Nanobody substitutions against a Mesorhizobium BppU domain protein

The target was a BppU N-terminal domain-containing protein from Mesorhizobium.

Target sequence: MTCVVYVDNTNLIEVVGLKSAIEGSFVNDADVSVTVKDAEGTNVSGQTWPATLTYVTASEGNYRGIIEDDVALTAGTTYYAHIDANAGANRIGHWEFAFVARTRRAT

Starting nanobody, numbered sequentially: EVQLVESGGGLVQPGGSLRLSCAASGGDFSYALMGWFRQAPGKEREFVAAIFMNNGKAAYADSVKGRFTISADNSKNTAYLQMNSLKPEDTAVYYCAKYDGMEPDDWGQGTLVTVSS

Predicted complex (target, then binder):
Amino acid sequence: MTCVVYVDNTNLIEVVGLKSAIEGSFVNDADVSVTVKDAEGTNVSGQTWPATLTYVTASEGNYRGIIEDDVALTAGTTYYAHIDANAGANRIGHWEFAFVARTRRAT
Amino acid sequence: EVQLVESGGGLVQPGGSLRLSCAASGGDFSYALMGWFRQAPGKEREFVAAIFMNNGKAAYADSVKGRFTISADNSKNTAYLQMNSLKPEDTAVYYCAKYDGMEPDDWGQGTLVTVSS
Repeated sequence: MTCVVYVDNTNLIEVVGLKSAIEGSFVNDADVSVTVKDAEGTNVSGQTWPATLTYVTASEGNYRGIIEDDVALTAGTTYYAHIDANAGANRIGHWEFAFVARTRRAT
Repeated sequence: EVQLVESGGGLVQPGGSLRLSCAASGGDFSYALMGWFRQAPGKEREFVAAIFMNNGKAAYADSVKGRFTISADNSKNTAYLQMNSLKPEDTAVYYCAKYDGMEPDDWGQGTLVTVSS
């Protein structure tokens, strides 16, 4: 999946419906985090990583966080979001998503 | 292509120790979540332990906590499972896996561990 993240902009990032395949239930108690890296695997500057995605109260496995506007992204460059989830034992996961940084156009 | 090769299985007496290795190739494993699973005859495959390769954080099944230790050597793309105080109940084929999301996706061929007098 390829997403778009805007340079010099606060961007929302969400994990929706985090679910244990083994238990078949939503995981509402995980530590969920994101780290944004360049193609060389180096963390992008301008934010502390990993950044927390906070559980959305009364949701079914939803977590929300931000990529701050000071994160040093270059328009047209591909970056990688690494997402880790850890609720202990077999309720763990790792995702990697590519995105291309873009500028907002003048209106 | 991801390839996972387990090694280190064998026959050991109760109370003994073994160290399993999972050598990974065919991709970038620096930030992978790697796990060990086991399957005894007639039983479903069960989770044993997993490690985040980038920071060394680990998770364990309750049945192995305090006896098994998972570790990683990123320079070798290898995860290890140190199994101490082995019991006959630990007898199984042990599989290494790489996660995609919350599900193990790529699997090794397995290595047999037999704990018997």

All structures, and all verdicts on whether binding rose, fell or held, were computed rather than measured.

Trial 1, Y to V at position 99 and G to W at 101: predicted to be a far worse binder than the start, which remained the reference. In CDR3, Y99 had rested on target I92, and G101 had shared a backbone hydrogen bond with target H94. The variant could not be placed reliably, perhaps because tryptophan crowded that close approach of backbones.

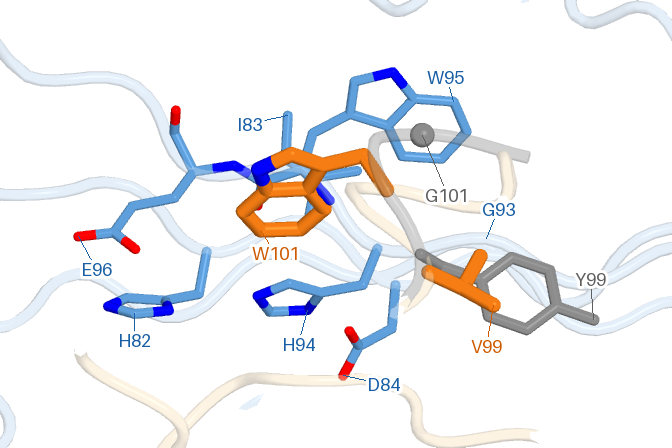
W101 and V99 overlaid on the earlier pose near target G93, H94 and W95, with old side chains gray, new ones orange and target residues blue. Throughout, dashed lines are the polar contacts of just the one model drawn; some don't hold up in repeat predictions, and the text doesn't count them.

Trial 2 changed Y to N at position 99 and G to D at 101. All told, the variant was predicted to bind much more weakly. Its pose was uncertain, but asparagine would probably cover the hydrophobic target I92 poorly, and aspartate would put a charge beside the backbone pairing.

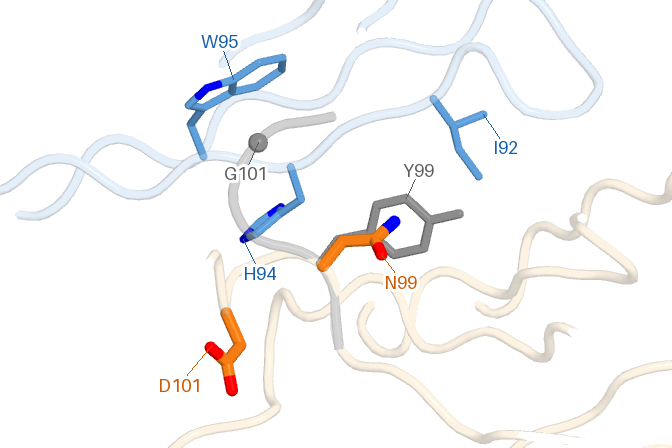
N99 and D101 overlaid on the earlier pose near target I92, H94 and W95.

Trial 3 changed A to G at position 32 and D to S at 105. Versus the reference, it bound better in prediction, and both substitutions were kept. Neither old residue had touched the target steadily; now G32 in CDR1 grazed target H94, while S105 still had no steady partner. These contacts did not explain the gain.

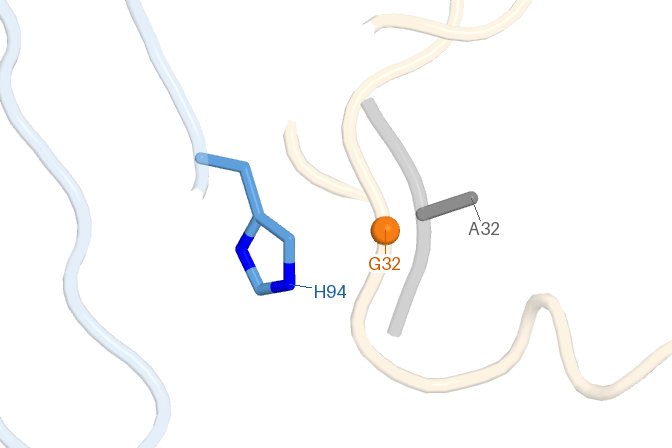
A to G at position 32, beside target H94.

Trial 4, Y to L at position 31, D to S at 100 and M to D at 102: a better predicted binder, and the new reference. L31 gave up the tyrosine's contacts with target K37, G41, H82 and H94. S100, like the aspartate, only brushed target H94, and D102 kept target W95 but lost L18, R91 and I92. Elsewhere, binder A59 left target I92, but binder S30 and N54 gained hydrogen bonds to target E96 and K37 respectively, and binder F52 reached target A85. Those new contacts may have outweighed the lost packing.

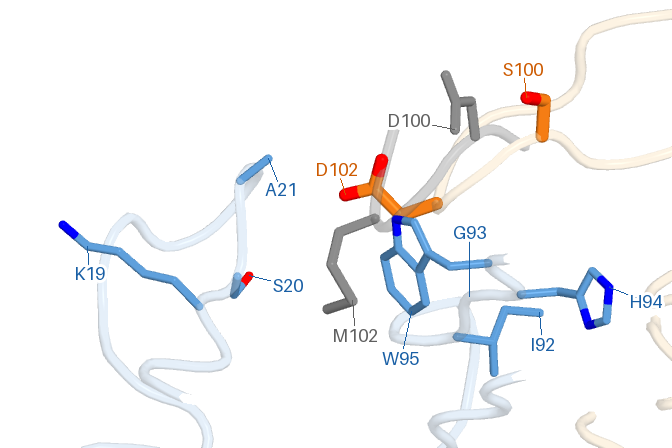
The new D102 and S100, with target K19 to A21 and I92 to W95.

Trial 5 changed F to R at position 52 and Y to G at 99. Overall, modelled binding was much weaker. F52 in CDR2 had lain across target D84, A85, N86 and I92, sharing the last with binder Y99. No dependable pose emerged, plausibly because the isoleucine lost both rings at once.

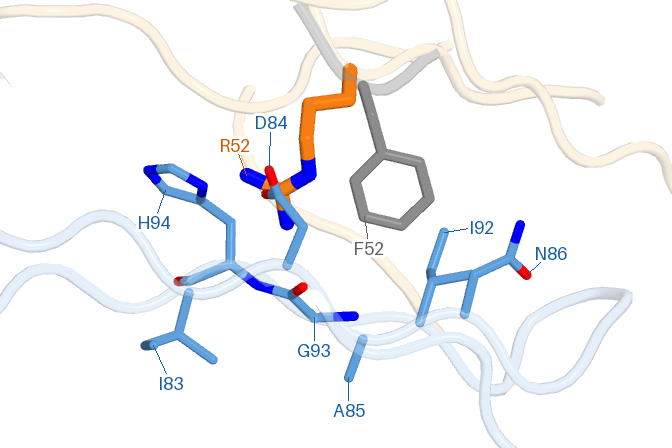
R52 overlaid on the earlier pose near target D84, A85, N86 and I92.

Trial 6 changed F to R at position 52 and A to L at 59. Against the reference, it was predicted to bind far worse. With no settled pose, arginine apparently could not replace the ring's packing, despite the acidic target D84 nearby. Leucine may also have been too large where alanine had met target A89.

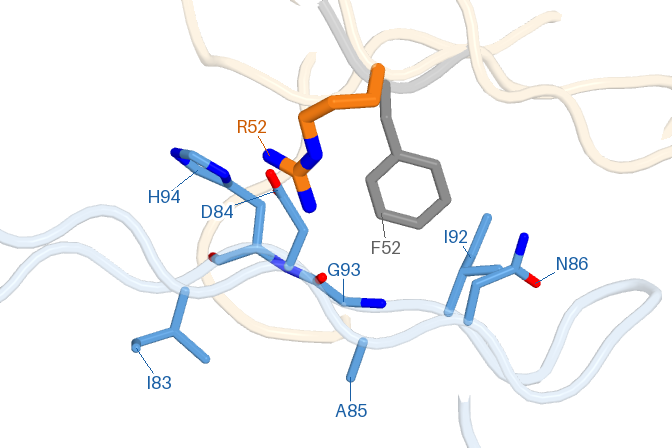
R52 overlaid on the earlier pose beside target I83 to N86 and I92 to H94.

Trial 7, F to D at position 52 and D to Y at 102: computed to be a far worse binder. The complex was not reliably modelled. D52 removed a ring and may have been repelled by target D84, while Y102 added bulk where aspartate had touched target W95.

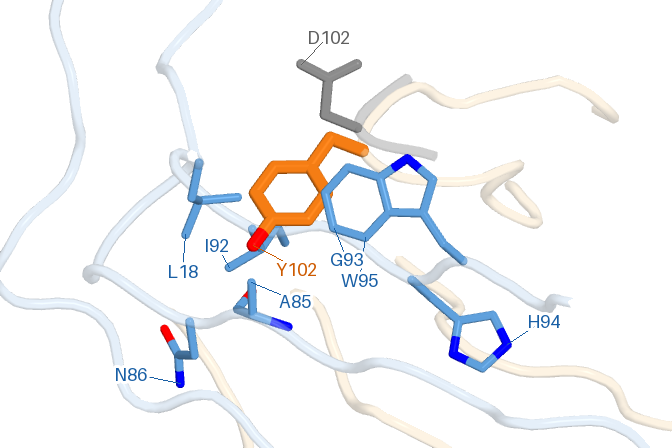
Y102 overlaid on the earlier pose near target L18, I92 and W95.

Trial 8 changed G to A at position 32, L to F at 33 and G to L at 101. Altogether, the variant was expected to bind much more weakly. Binder L33 had fitted against target I92, G93 and H94, with both glycines also at that histidine. No clear pose was found, suggesting too little room for larger side chains along this strand.

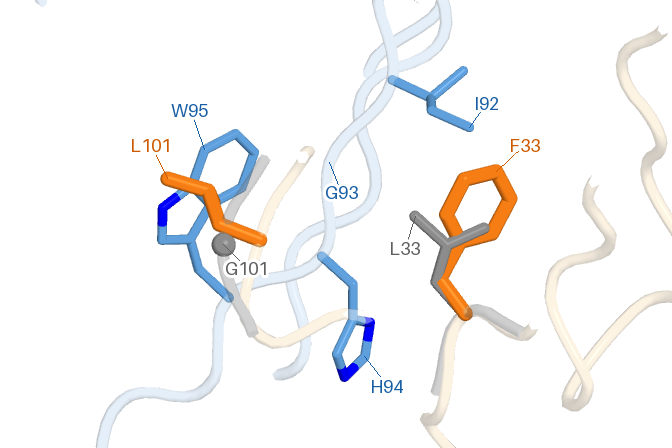
F33 and L101 overlaid on the earlier pose along target I92 to W95.

Trial 9 changed G to A at position 32, N to D at 54 and D to M at 102. Versus the reference, predicted binding was far worse. Binder N54 had hydrogen-bonded to target K37 and D84; aspartate lacks the amide's donor and may have repelled D84. The pose was uncertain, and the two returns to starting residues could also have contributed.

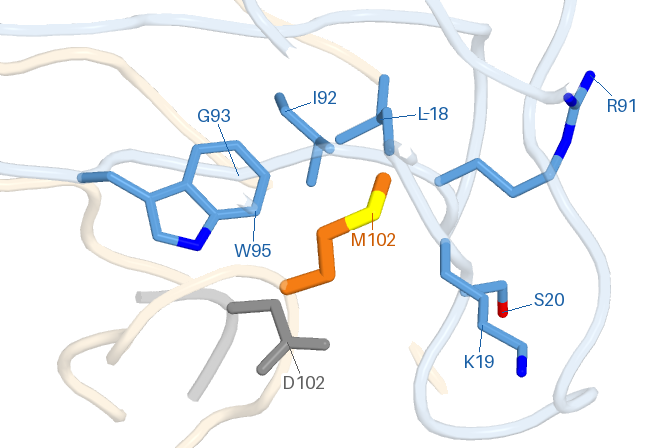
D to M at position 102, near target L18, R91, I92 and W95.

Trial 10, F to N at position 52 and S to Y at 100: a far worse binder by prediction. It had no trustworthy pose. A small amide probably could not replace the ring on target D84 to N86 and I92, and tyrosine may not have fitted where serine had skimmed target H94.

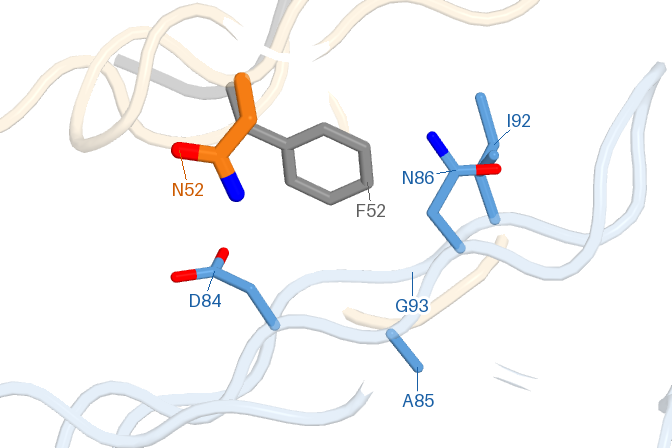
F to N at position 52, near target D84, A85, N86 and I92.

Trial 11 changed M to I at position 34 and A to W at 50. All told, the variant was predicted to bind more strongly, and it became the reference. Where alanine had scarcely reached target I92, W50 packed against it and hydrogen-bonded to the backbone of target A89, as suits a broad ring with an NH donor. Binder F47 lost target A89, N90 and I92, while binder K98 gained a salt bridge to target E96 and binder D102 reached target M1. Position 34 made no steady contact before or after, so W50 seemed the likelier cause, though it was not tested alone.

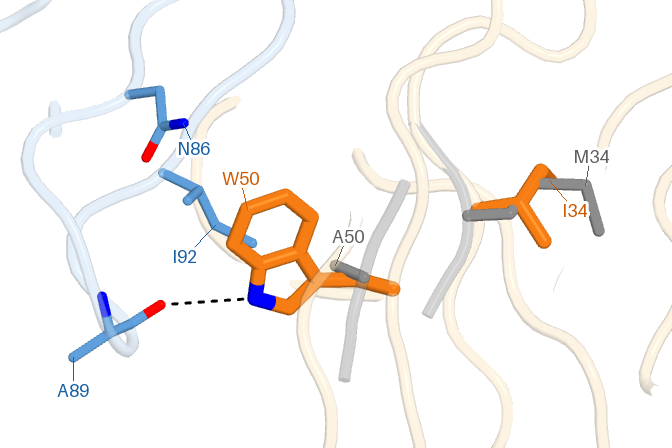
The new W50 and I34, with target N86, A89 and I92.

Trial 12 changed D to W at position 28 and A to T at 58. Compared with the reference, it bound better in the model, and both were carried forward. W28 lay against target loop residues E40 and G41, which aspartate had hardly touched, perhaps replacing charge repulsion with packing. Position 58 remained without steady contact. Binder N54 added a hydrogen bond to target H82, and binder D102 left target M1.

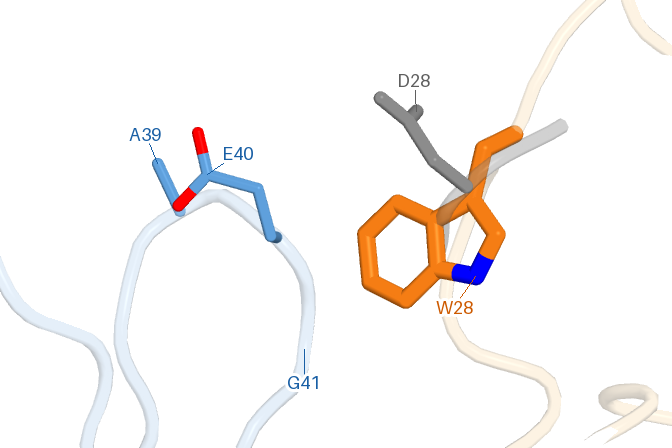
D to W at position 28, beside target A39, E40 and G41.

Trial 13, G to A at position 32, N to H at 54 and D to M at 102: expected to be a far worse binder. It could not be placed with confidence. The bulkier histidine may have disrupted the asparagine's hydrogen bonds to target K37, H82 and D84, and a methionine side chain could hardly reproduce the aspartate's bond to the backbone of target A21.

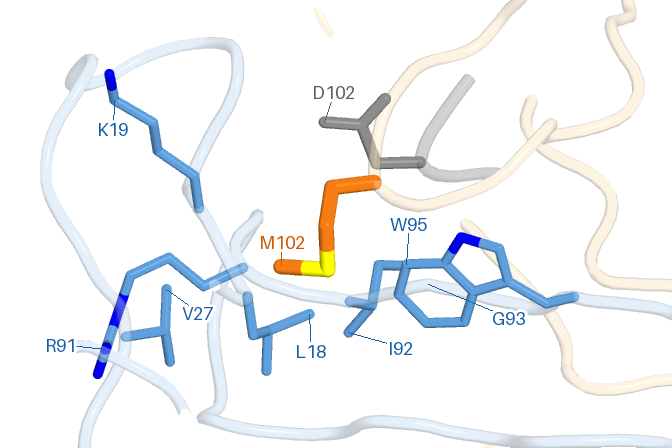
D to M at position 102, near target L18, V27, I92 and W95.

Trial 14 changed S to G at position 30, G to V at 32 and G to D at 101. Taken together, these gave much weaker predicted binding. Binder S30 had hydrogen-bonded to target E96, and both glycines had sat by target H94. Losing the hydroxyl and crowding the histidine were plausible causes, though no firm pose supported either.

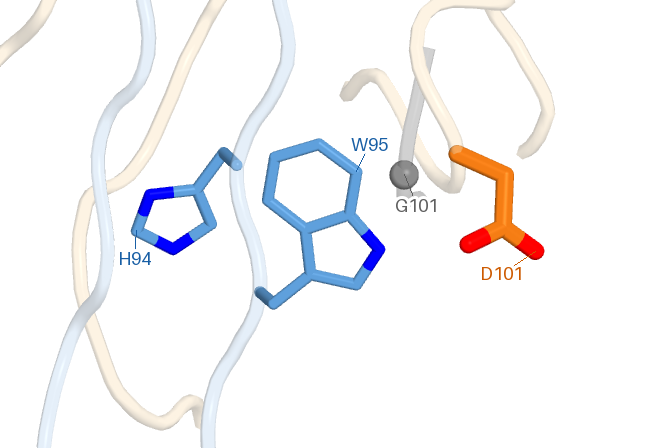
D101 overlaid on the earlier pose near target H94 and W95.

Trial 15 changed S to E at position 100 and G to S at 101. Versus the reference, it was computed to bind far worse. E100 still grazed target H94, and S101 kept the backbone bond while adding contact with target W95. However, binder W28 lost target G41, and binder S30 lost its bond to target E96. The CDR3 changes may have shifted CDR1, though these losses only partly explained so large a drop.

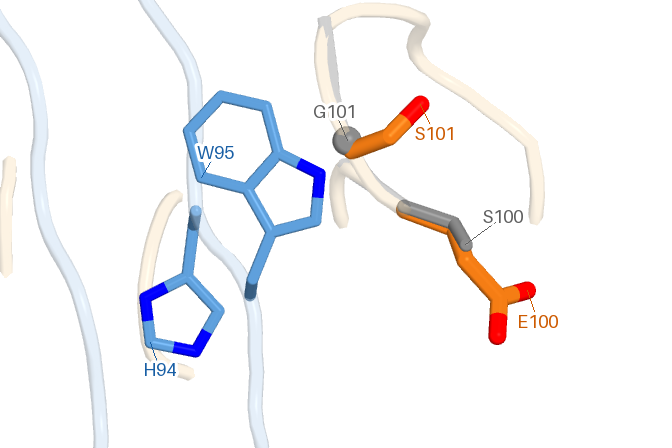
The new S101 and E100, beside target H94 and W95.

Trial 16, S to N at position 30 and G to Q at 32: a far worse predicted binder. No reliable pose resulted. Asparagine may have missed the serine's bond to target E96, and glutamine probably lacked room beside target H94.

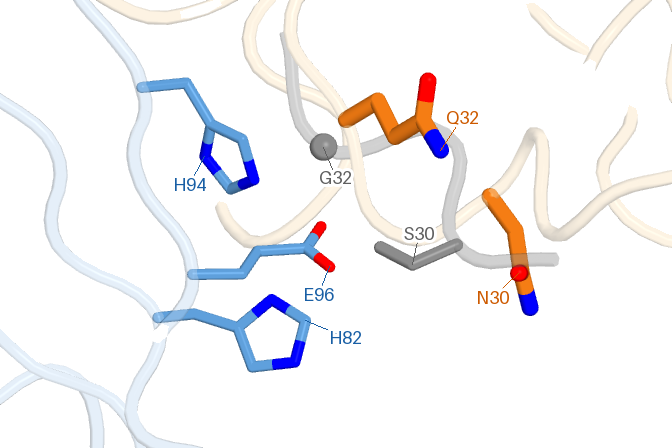
The new Q32 and N30, near target H82, H94 and E96.

The best design came from trial 12 and was predicted to bind far better than the start, with a confidently modelled interface. It carried W28, L31, G32, I34, W50, T58, S100, D102 and S105.

Final sequence: EVQLVESGGGLVQPGGSLRLSCAASGGWFSLGLIGWFRQAPGKEREFVAWIFMNNGKTAYADSVKGRFTISADNSKNTAYLQMNSLKPEDTAVYYCAKYSGDEPSDWGQGTLVTVSS

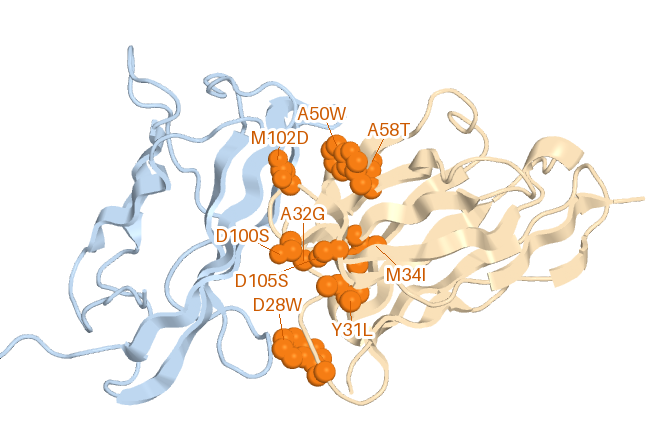
The final complex, with the target pale blue, the binder pale orange and side chains that differ from the start as orange spheres.

The predictions favored hydrophobic and aromatic cover for target I92, supplied by binder L33, W50, F52 and Y99, beside a backbone hydrogen bond from binder G101 to target H94. Around this core they favored matched polar partners: binder N54 for target K37, H82 and D84, binder S30 and K98 for target E96, and binder D102 for the backbone of target A21. A large ring at binder position 28 suited the target loop at E40 and G41. They disfavored variants with polar or charged replacements for binder F52, smaller residues at 99, substitutions at 30 or 54, or side chains added to the glycines at 32 and 101. Because substitutions always came in groups, each positional preference remained an inference.